# Designing a nanobody against a Bacillus sigma factor

The target is a Bacillus sigma factor, possibly a single domain of it: MLSLVMKILKKTKIEDIVYNIQNNGGDKDAFIVQYQPFIRKSISSVCRRYITEQDDEYSIGLFAFNEAIEQYSYKKGKSFLAFADLLIKRDVIDYIRKESKHNLVFLKE

The starting nanobody, numbered sequentially like the target, is: DVQLQASGGGSVQAGGSLRLSCVASQNINDNSIFGWYRQVPGSQRERVALILSSLTLYAGSVEGRFTISRDNAKNSIYLQMNNLKPEDSAVYYCRAFYGRFYWGQGTQVTVSS

Predicted complex (target, then binder):
Amino acid sequence: MLSLVMKILKKTKIEDIVYNIQNNGGDKDAFIVQYQPFIRKSISSVCRRYITEQDDEYSIGLFAFNEAIEQYSYKKGKSFLAFADLLIKRDVIDYIRKESKHNLVFLKE
Amino acid sequence: DVQLQASGGGSVQAGGSLRLSCVASQNINDNSIFGWYRQVPGSQRERVALILSSLTLYAGSVEGRFTISRDNAKNSIYLQMNNLKPEDSAVYYCRAFYGRFYWGQGTQVTVSS
């Protein structure tokens, strides 16, 4: 009985987990914790360096992953991880661009 | 623009407790990122705690002793600091993300032996 239950739980799709977070009181925090390595990898692909918990980009990646959980739609056909990766990269790039514009404005004065 | 005002610093003996408060000028919610940072003169600011929704992350040096929390109705973020050590002496800053990062003013925490 327990072995069968574990096998059933093991086959749970990530999109079902996201659906339960959105609609049925699923544990968002545990899900985010589980996917921190994924988040870090997505950020690193843009920044091309190792990212630690002290980096601003890490906080941006957590924010973007949380947004992906809130916004994901099963009807679009895209996997959750593909959608999350897109949002993480977008938000990190936008952050870097905003920081560059901020610095350029100060330098032009 | 978001303004953040931190308070609650002070002097305590080792083993004591303090509670820092940070009031935001805009309504806060579960989807915003808030953090507490500290800085000792001559060093870079160190993130001590972060909160997003109910998810919290802590620096290893404060794990089990500090608790970050959020009260959306009061537009406030807190840092409960228990079992304080002289090494925790620093200026503490709150920080929020609203499309970009905003810093609060610092509040001094001094822990004497």
């Amino acid at each position: 009985m327990l072995s069968l239950v574990m096998k059933i739980l093991k086959k749970t799709k990530i999109e079902d987990i996201v659906y339960n977070i959105q609609n049925n009181g699923g544990d968002k925090d545990a899900f985010i914790v589980q996917y921190q390595p994924f988040i870090r990898k997505s950020i690193s692909s843009v920044c091309r360096r190792y990212i630690t918990e002290q980096d601003d980009e890490y906080s941006i990646g957590l924010f973007a992953f949380n947004e992906a959980i809130e916004q994901y739609s099963y009807k679009k056909g895209k996997s959750f991880l593909a959608f999350a990766d897109l949002l993480i990269k977008r938000d990190v790039i936008d952050y870097i661009r905003k920081e560059s514009k901020h610095n350029l404005v100060f330098l032009k004065e | 623009d978001v303004q953040l005002q931190a308070s609650g610093g002070g002097s305590v003996q080792a083993g004591g407790s303090l509670r820092l408060s940070c009031v935001a000028s805009q309504n806060i919610n579960d989807n915003s990122i808030f953090g507490w940072y500290r800085q000792v003169p001559g060093s870079q600011r160190e993130r001590v705690a972060l909160i997003l929704s109910s998810l919290t992350l802590y620096a290893g040096s404060v794990e089990g002793r500090f608790t970050i929390s959020r009260d959306n109705a009061k537009n406030s973020i807190y840092l409960q600091m228990n079992n304080l050590k002289p090494e925790d002496s620093a200026v503490y800053y709150c920080r929020a993300f609203y499309g970009r990062f905003y810093w609060g003013q610092g509040t001094q925490v001094t822990v004497s032996s």

Every structure here is a computed model, and every binding outcome is a prediction drawn from those models.

## Leucines 50, 52 and 55 to isoleucine

Under these three CDR2 changes, predicted binding is much worse. In the starting design, Leu52 rests against target Leu62 and Asn66, Leu55 against target Asp29 and Ile32, and Leu50 only grazes the surface. Isoleucine is as hydrophobic as leucine but branches nearer the backbone, which may spoil the fit. The variant yields no reliable complex to inspect, and the starting design remains the incumbent.

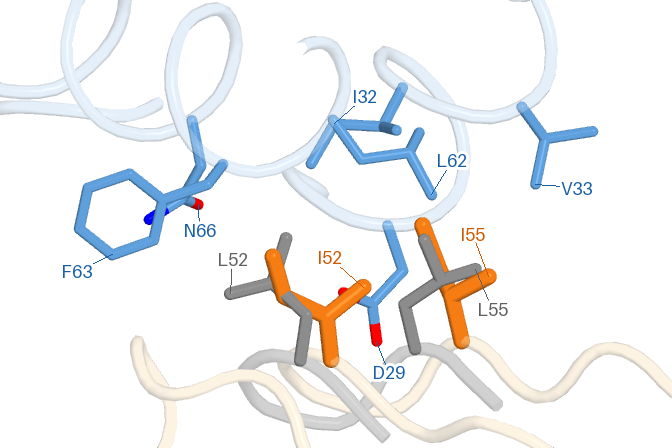
Leucines 52 and 55 to isoleucine near target Asp29, Ile32, Leu62 and Asn66, with old side chains gray, new ones orange and target residues blue. Each close-up shows one of several predicted models, with close polar atoms joined by dashes; the text goes by what most predictions agree on, which may be fewer bonds.

## Leucine 50 to isoleucine, leucine 52 to tyrosine

With this pair, the binder is predicted to bind far less readily. Again the model finds no dependable placement. Tyrosine may be too bulky for Leu52's spot against target Leu62 and Asn66, but both variants so far share Ile50, so that change is also suspect.

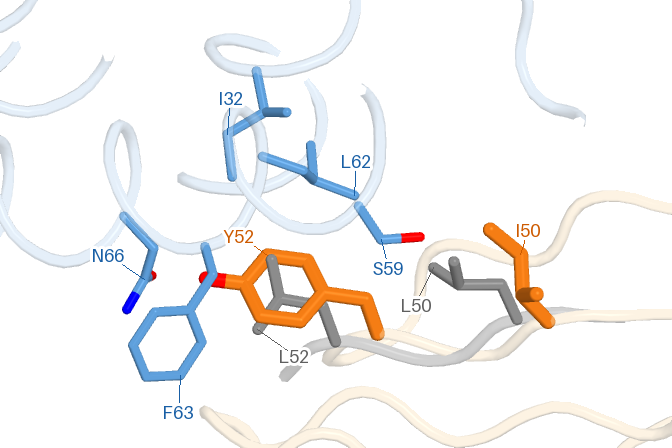
Leucine 52 to tyrosine and leucine 50 to isoleucine, with target Ser59, Leu62 and Asn66.

## Asparagine 31 to tyrosine, isoleucine 33 to histidine

Under these CDR1 changes, predicted affinity moves downward. Asn31 donates or accepts a hydrogen bond with target Asn66, whereas Tyr31 merely brushes target Phe63. His33 keeps the isoleucine's contacts with target Ser59 and Phe63, though with a more polar side chain. A new salt bridge from binder Arg100 to the target is evidently not enough to compensate.

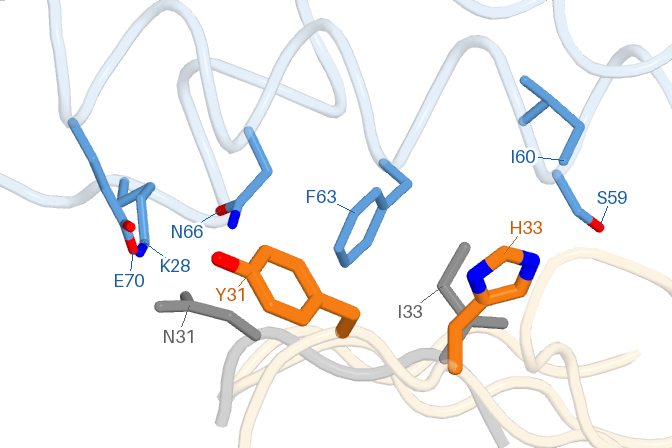
Isoleucine 33 to histidine and asparagine 31 to tyrosine, with target Ser59, Phe63 and Asn66.

## Isoleucine 33 to valine, serine 54 to arginine

Consider this pair, which improves predicted binding. Ser54 in CDR2 hydrogen-bonds to target Asp29; Arg54 forms a salt bridge with that carboxylate and adds a backbone hydrogen bond. The smaller Val33 gives up target Ser59 but keeps Phe63, and binder Leu50 settles against target Leu62. The charge pairing is an attractive explanation, though neither change is tested alone. This variant becomes the incumbent.

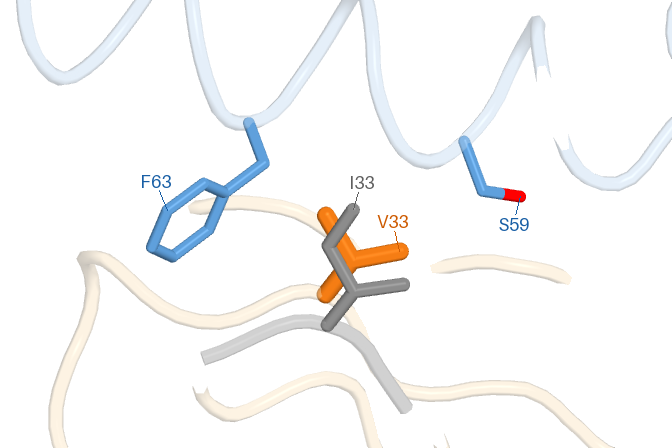
Isoleucine 33 to valine, with target Ser59 and Phe63.

## Serine 32 to threonine, arginine 95 to serine, phenylalanine 101 to leucine

Under these changes, modelled binding is much worse. In CDR3, Ser95 cannot replace the salt bridge from Arg95 to target Asp56. Phe101 spreads across target Asp56, Ser59, Ile60 and Tyr95, while leucine retains only Asp56. Position 32 hardly participates either way, so the loss probably comes from stripping charge and aromatic surface from the same patch.

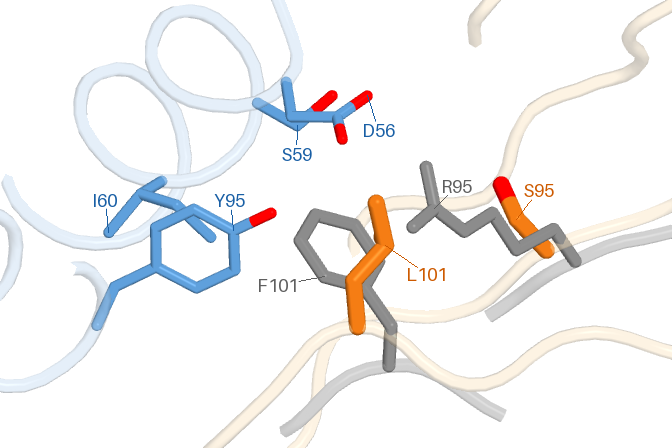
Phenylalanine 101 to leucine and arginine 95 to serine, with target Asp56, Ser59, Ile60 and Tyr95.

## Serine 32 to histidine, serine 53 to asparagine, phenylalanine 97 to tyrosine

With these changes, the binder is predicted to bind more readily. Asn53 keeps the serine's hydrogen bond to target Asp29 and is long enough to lie against both Asp29 and Lys28. Tyr97 preserves the aromatic contact with target Ile60 and Phe63, and neighbouring Tyr98 now joins it on Phe63. His32 makes no lasting contact. The added packing may account for the gain, and all three changes enter the incumbent.

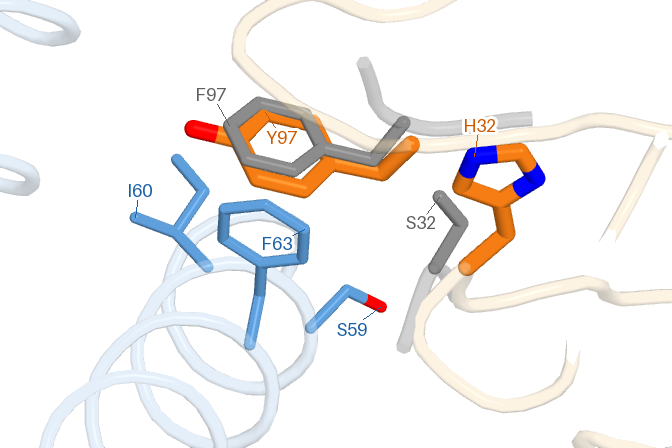
Phenylalanine 97 to tyrosine and serine 32 to histidine, with target Ile60 and Phe63.

## Asparagine 29 to serine, leucine 57 to isoleucine, tyrosine 98 to aspartate

Under this set, predicted affinity hardly moves. Binder position 29 stays out of the interface, and Ile57 meets target Tyr58 as leucine does. Asp98 gives up most of the tyrosine's contact with target Phe63, and binder Asn53 slips off target Lys28, suggesting that neither contact is essential. The incumbent stands.

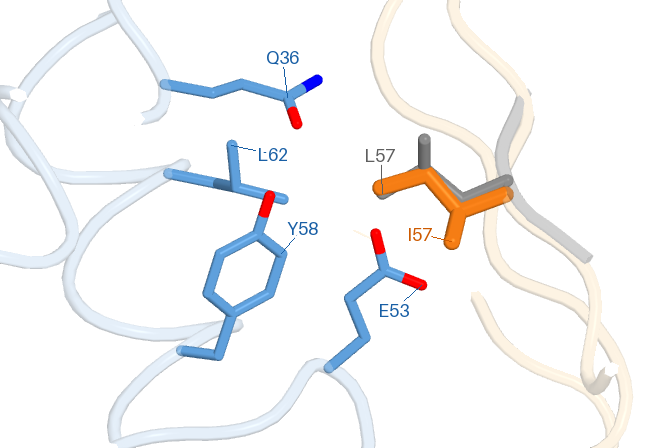
Leucine 57 to isoleucine, with target Glu53 and Tyr58.

## Tyrosine 98 to arginine, glycine 99 to proline, phenylalanine 101 to tyrosine

Consider these CDR3 changes, which leave predicted binding about where it is. Arg98 largely lets go of target Phe63 while Pro99 takes it up. Tyr101 keeps a ring against target Asp56, Ile60 and Tyr95, loses Ser59, and hydrogen-bonds to the Asp56 backbone. Binder Arg100, however, now approaches the like-charged target Lys98. Gains and losses may cancel, and nothing is carried forward.

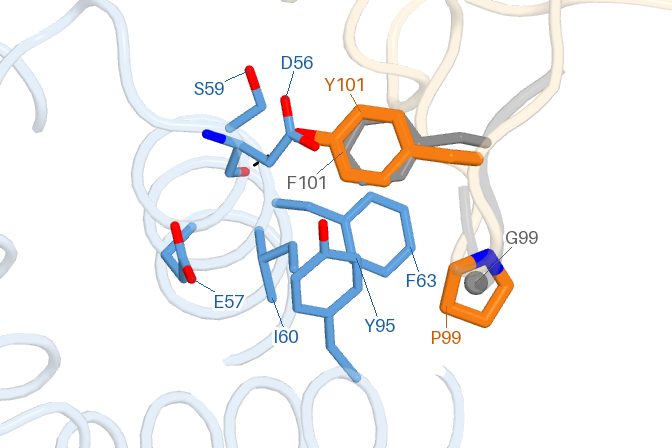
Phenylalanine 101 to tyrosine and glycine 99 to proline, with target Asp56, Ile60, Phe63 and Tyr95.

## Tyrosine 58 to isoleucine, tyrosine 97 to arginine

Under this pair, predicted binding is much worse. Arg97 still reaches target Ile60 and Phe63, but a flexible, charged chain is probably a poor substitute for a ring on that hydrophobic surface. Binder Tyr98 also loses Phe63. Binder position 58 makes no steady contact before or after, although an indirect effect remains possible.

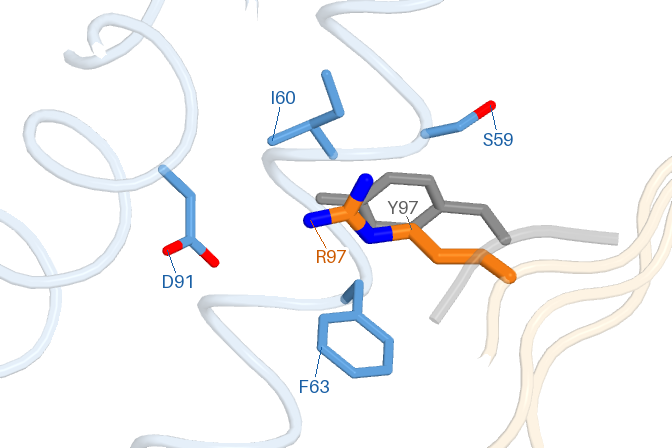
Tyrosine 97 to arginine, with target Ile60 and Phe63.

## Leucine 50 to phenylalanine, arginine 54 to alanine, tyrosine 98 to aspartate

With these changes, the binder is expected to bind less readily. Ala54 keeps the backbone hydrogen bond to target Asp29 but forfeits the salt bridge. Phe50 still meets target Leu62, while binder Leu55 loses target Ile32. Since Asp98 has already appeared in a neutral variant, suspicion falls on the missing charge or the larger residue at 50.

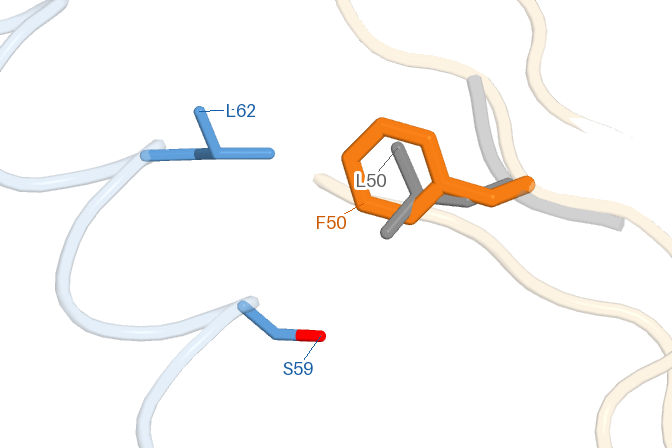
Leucine 50 to phenylalanine, with target Ser59 and Leu62.

## Phenylalanine 34 to tyrosine, leucine 57 to isoleucine, tyrosine 98 to aspartate

Under this set, predicted affinity moves upward. Ile57 now touches target Glu53 as well as Tyr58, Asp98 only skims target Phe63, and position 34 in CDR1 makes no steady contact with either ring. The same changes at 57 and 98 are neutral alongside Ser29, so Tyr34 may help indirectly, but the contacts do not really explain the gain. This variant becomes the incumbent.

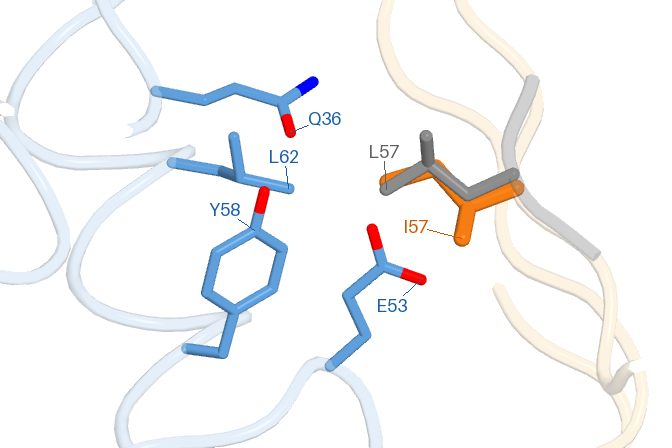
Leucine 57 to isoleucine, with target Glu53 and Tyr58.

## Histidine 32 to glutamine, asparagine 53 to leucine, isoleucine 57 to glutamate

Consider this combination, which worsens predicted binding. Leu53 still lies against target Lys28 and Asp29 but cannot hydrogen-bond to the aspartate. Glu57 gains hydrogen bonds to target Gln36 and Tyr58 and loses contact with Glu53; those bonds may not repay the cost of shielding a carboxylate from water. Position 32 remains marginal.

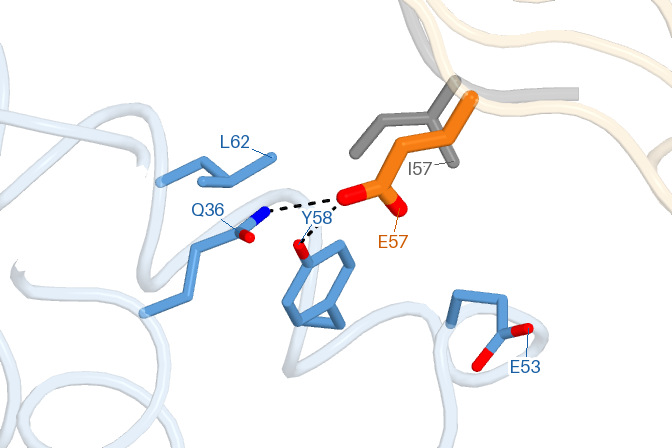
Isoleucine 57 to glutamate, with target Gln36, Glu53 and Tyr58.

## Valine 33 to phenylalanine, leucine 52 to proline, arginine 54 to tyrosine

Under these changes, modelled binding is much worse. Phe33 extends from target Phe63 onto Leu62 and Asn66, the surface that Leu52 covers in the incumbent, while Pro52 keeps only Leu62 and may distort CDR2. Tyr54 replaces the salt bridge to target Asp29 with a backbone hydrogen bond. Binder Asn31 loses its hydrogen bonds to target Lys28 and Asn66, and binder Leu50 leaves Leu62, so the disturbance looks widespread.

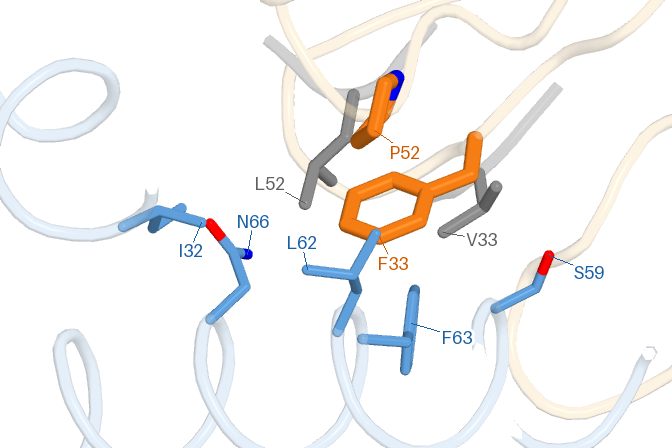
Valine 33 to phenylalanine and leucine 52 to proline, with target Leu62, Phe63 and Asn66.

## Arginine 54 to glycine, leucine 55 to threonine, glycine 99 to methionine

With these changes, the binder is predicted to bind less readily. Gly54 and Thr55 both hydrogen-bond to target Asp29, but the salt bridge is gone, as is Leu55's hydrophobic contact with target Ile32. Met99 adds contacts with target Phe63 and Asp91, apparently too little to offset the losses in CDR2.

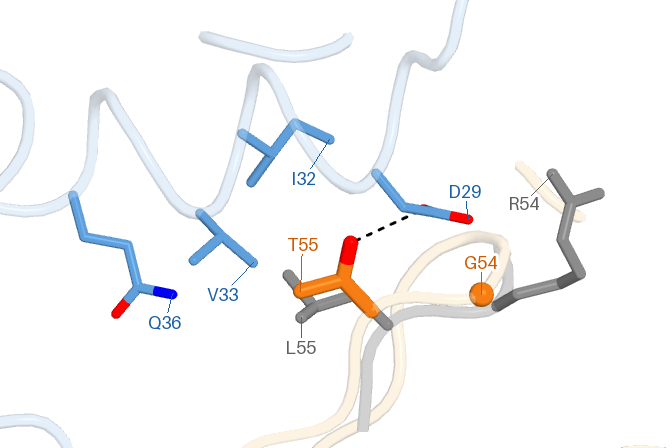
Leucine 55 to threonine and arginine 54 to glycine, with target Asp29 and Ile32.

## Asparagine 31 to aspartate, valine 33 to serine, leucine 55 to tyrosine

Under this set, predicted affinity falls sharply. Asp31 makes a salt bridge with target Lys28 and keeps the bond to Asn66, but sits near the like-charged Glu70. Ser33 abandons target Phe63. Tyr55 reaches target Ile32, Val33 and Leu62 and hydrogen-bonds to Gln36 and Tyr58, while binder Leu50 loses Leu62. Repulsion and lost hydrophobic packing may outweigh all the new contacts.

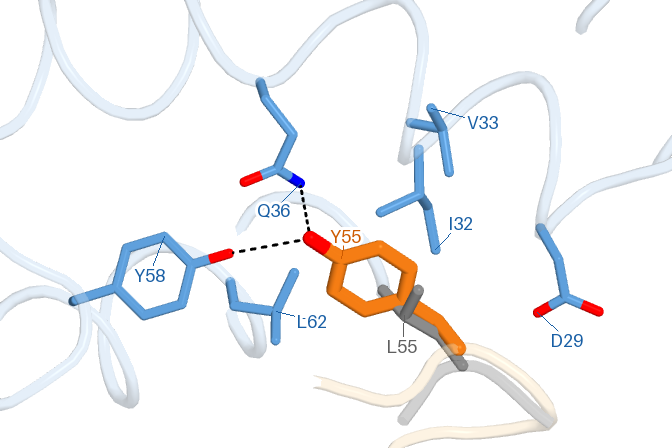
Leucine 55 to tyrosine, with target Ile32, Val33, Gln36, Tyr58 and Leu62.

## Asparagine 31 to methionine, leucine 50 to methionine, tyrosine 97 to alanine

Consider these changes, which greatly worsen predicted binding. Met31 trades the hydrogen bonds to target Lys28 and Asn66 for glancing contacts. Ala97 is too short to cover target Ile60 and scarcely reaches Phe63. Met50 maintains the contact with target Leu62, so the other two changes are the likelier causes.

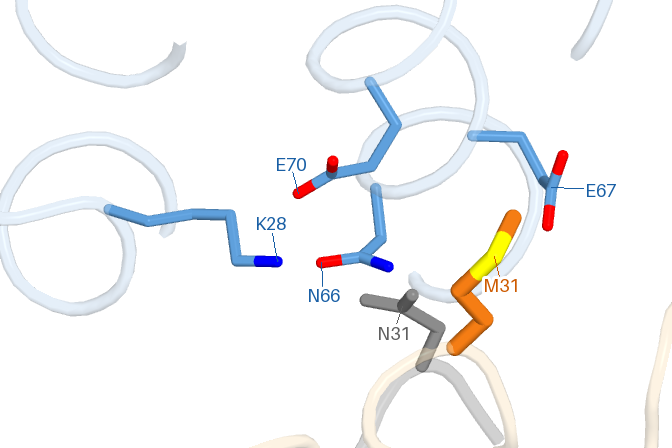
Asparagine 31 to methionine, with target Lys28, Asn66 and Glu67.

## Asparagine 31 to tryptophan, asparagine 53 to tyrosine, aspartate 98 to valine

Under these changes, predicted binding is much worse. In the incumbent, the two asparagines supply hydrogen bonds to target Lys28, Asp29 and Asn66, while Asp98 is peripheral. Large rings may not fit this polar patch, but there is no reliable complex in which to check.

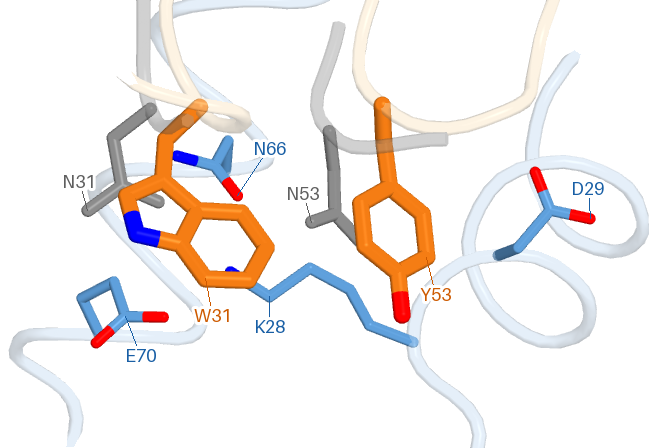
Asparagine 31 to tryptophan and asparagine 53 to tyrosine, with target Lys28, Asp29 and Asn66.

## The final design

The best design is the incumbent that introduced Tyr34, Ile57 and Asp98, and it also inherits His32, Val33, Asn53, Arg54 and Tyr97. Its interface is modelled with confidence, and it is predicted to bind far better than the starting design.

Its sequence is: DVQLQASGGGSVQAGGSLRLSCVASQNINDNHVYGWYRQVPGSQRERVALILNRLTIYAGSVEGRFTISRDNAKNSIYLQMNNLKPEDSAVYYCRAYDGRFYWGQGTQVTVSS

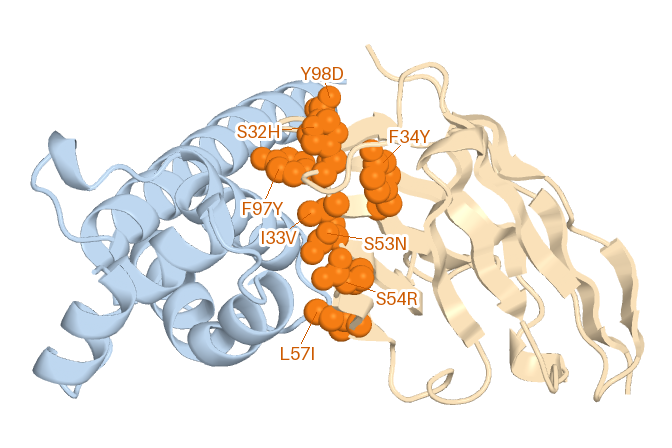
The final complex, with the target pale blue, the binder pale orange and the side chains that differ from the start as orange spheres.

## What this target wants

The predictions favor a binder that covers the hydrophobic helical surface around target Ile60, Leu62 and Phe63 and pairs charges with the flanking aspartates. Because the changes come in groups, each preference is an inference.

On the hydrophobic surface, the models favor aromatic rings at binder positions 97 and 101, a compact aliphatic residue at 33, and leucines at 50 and 52. Leu55 suits target Ile32, and leucine or isoleucine at 57 suits target Tyr58.

At the polar edges, they favor Arg54 opposite target Asp29, Arg95 opposite target Asp56, and small amides at 31 and 53 for hydrogen bonds to target Lys28, Asp29 and Asn66. Framework Arg47 holds the target loop at Glu53 and Gln54, though it is never varied. Binder positions 32 and 98 look more permissive.

The predictions argue against removing either salt bridge, giving up the rings at 97 or 101, putting bulk or negative charge at 31, or replacing the leucines at 50, 52 and 55. Extra contacts elsewhere are not predicted to make up for such losses.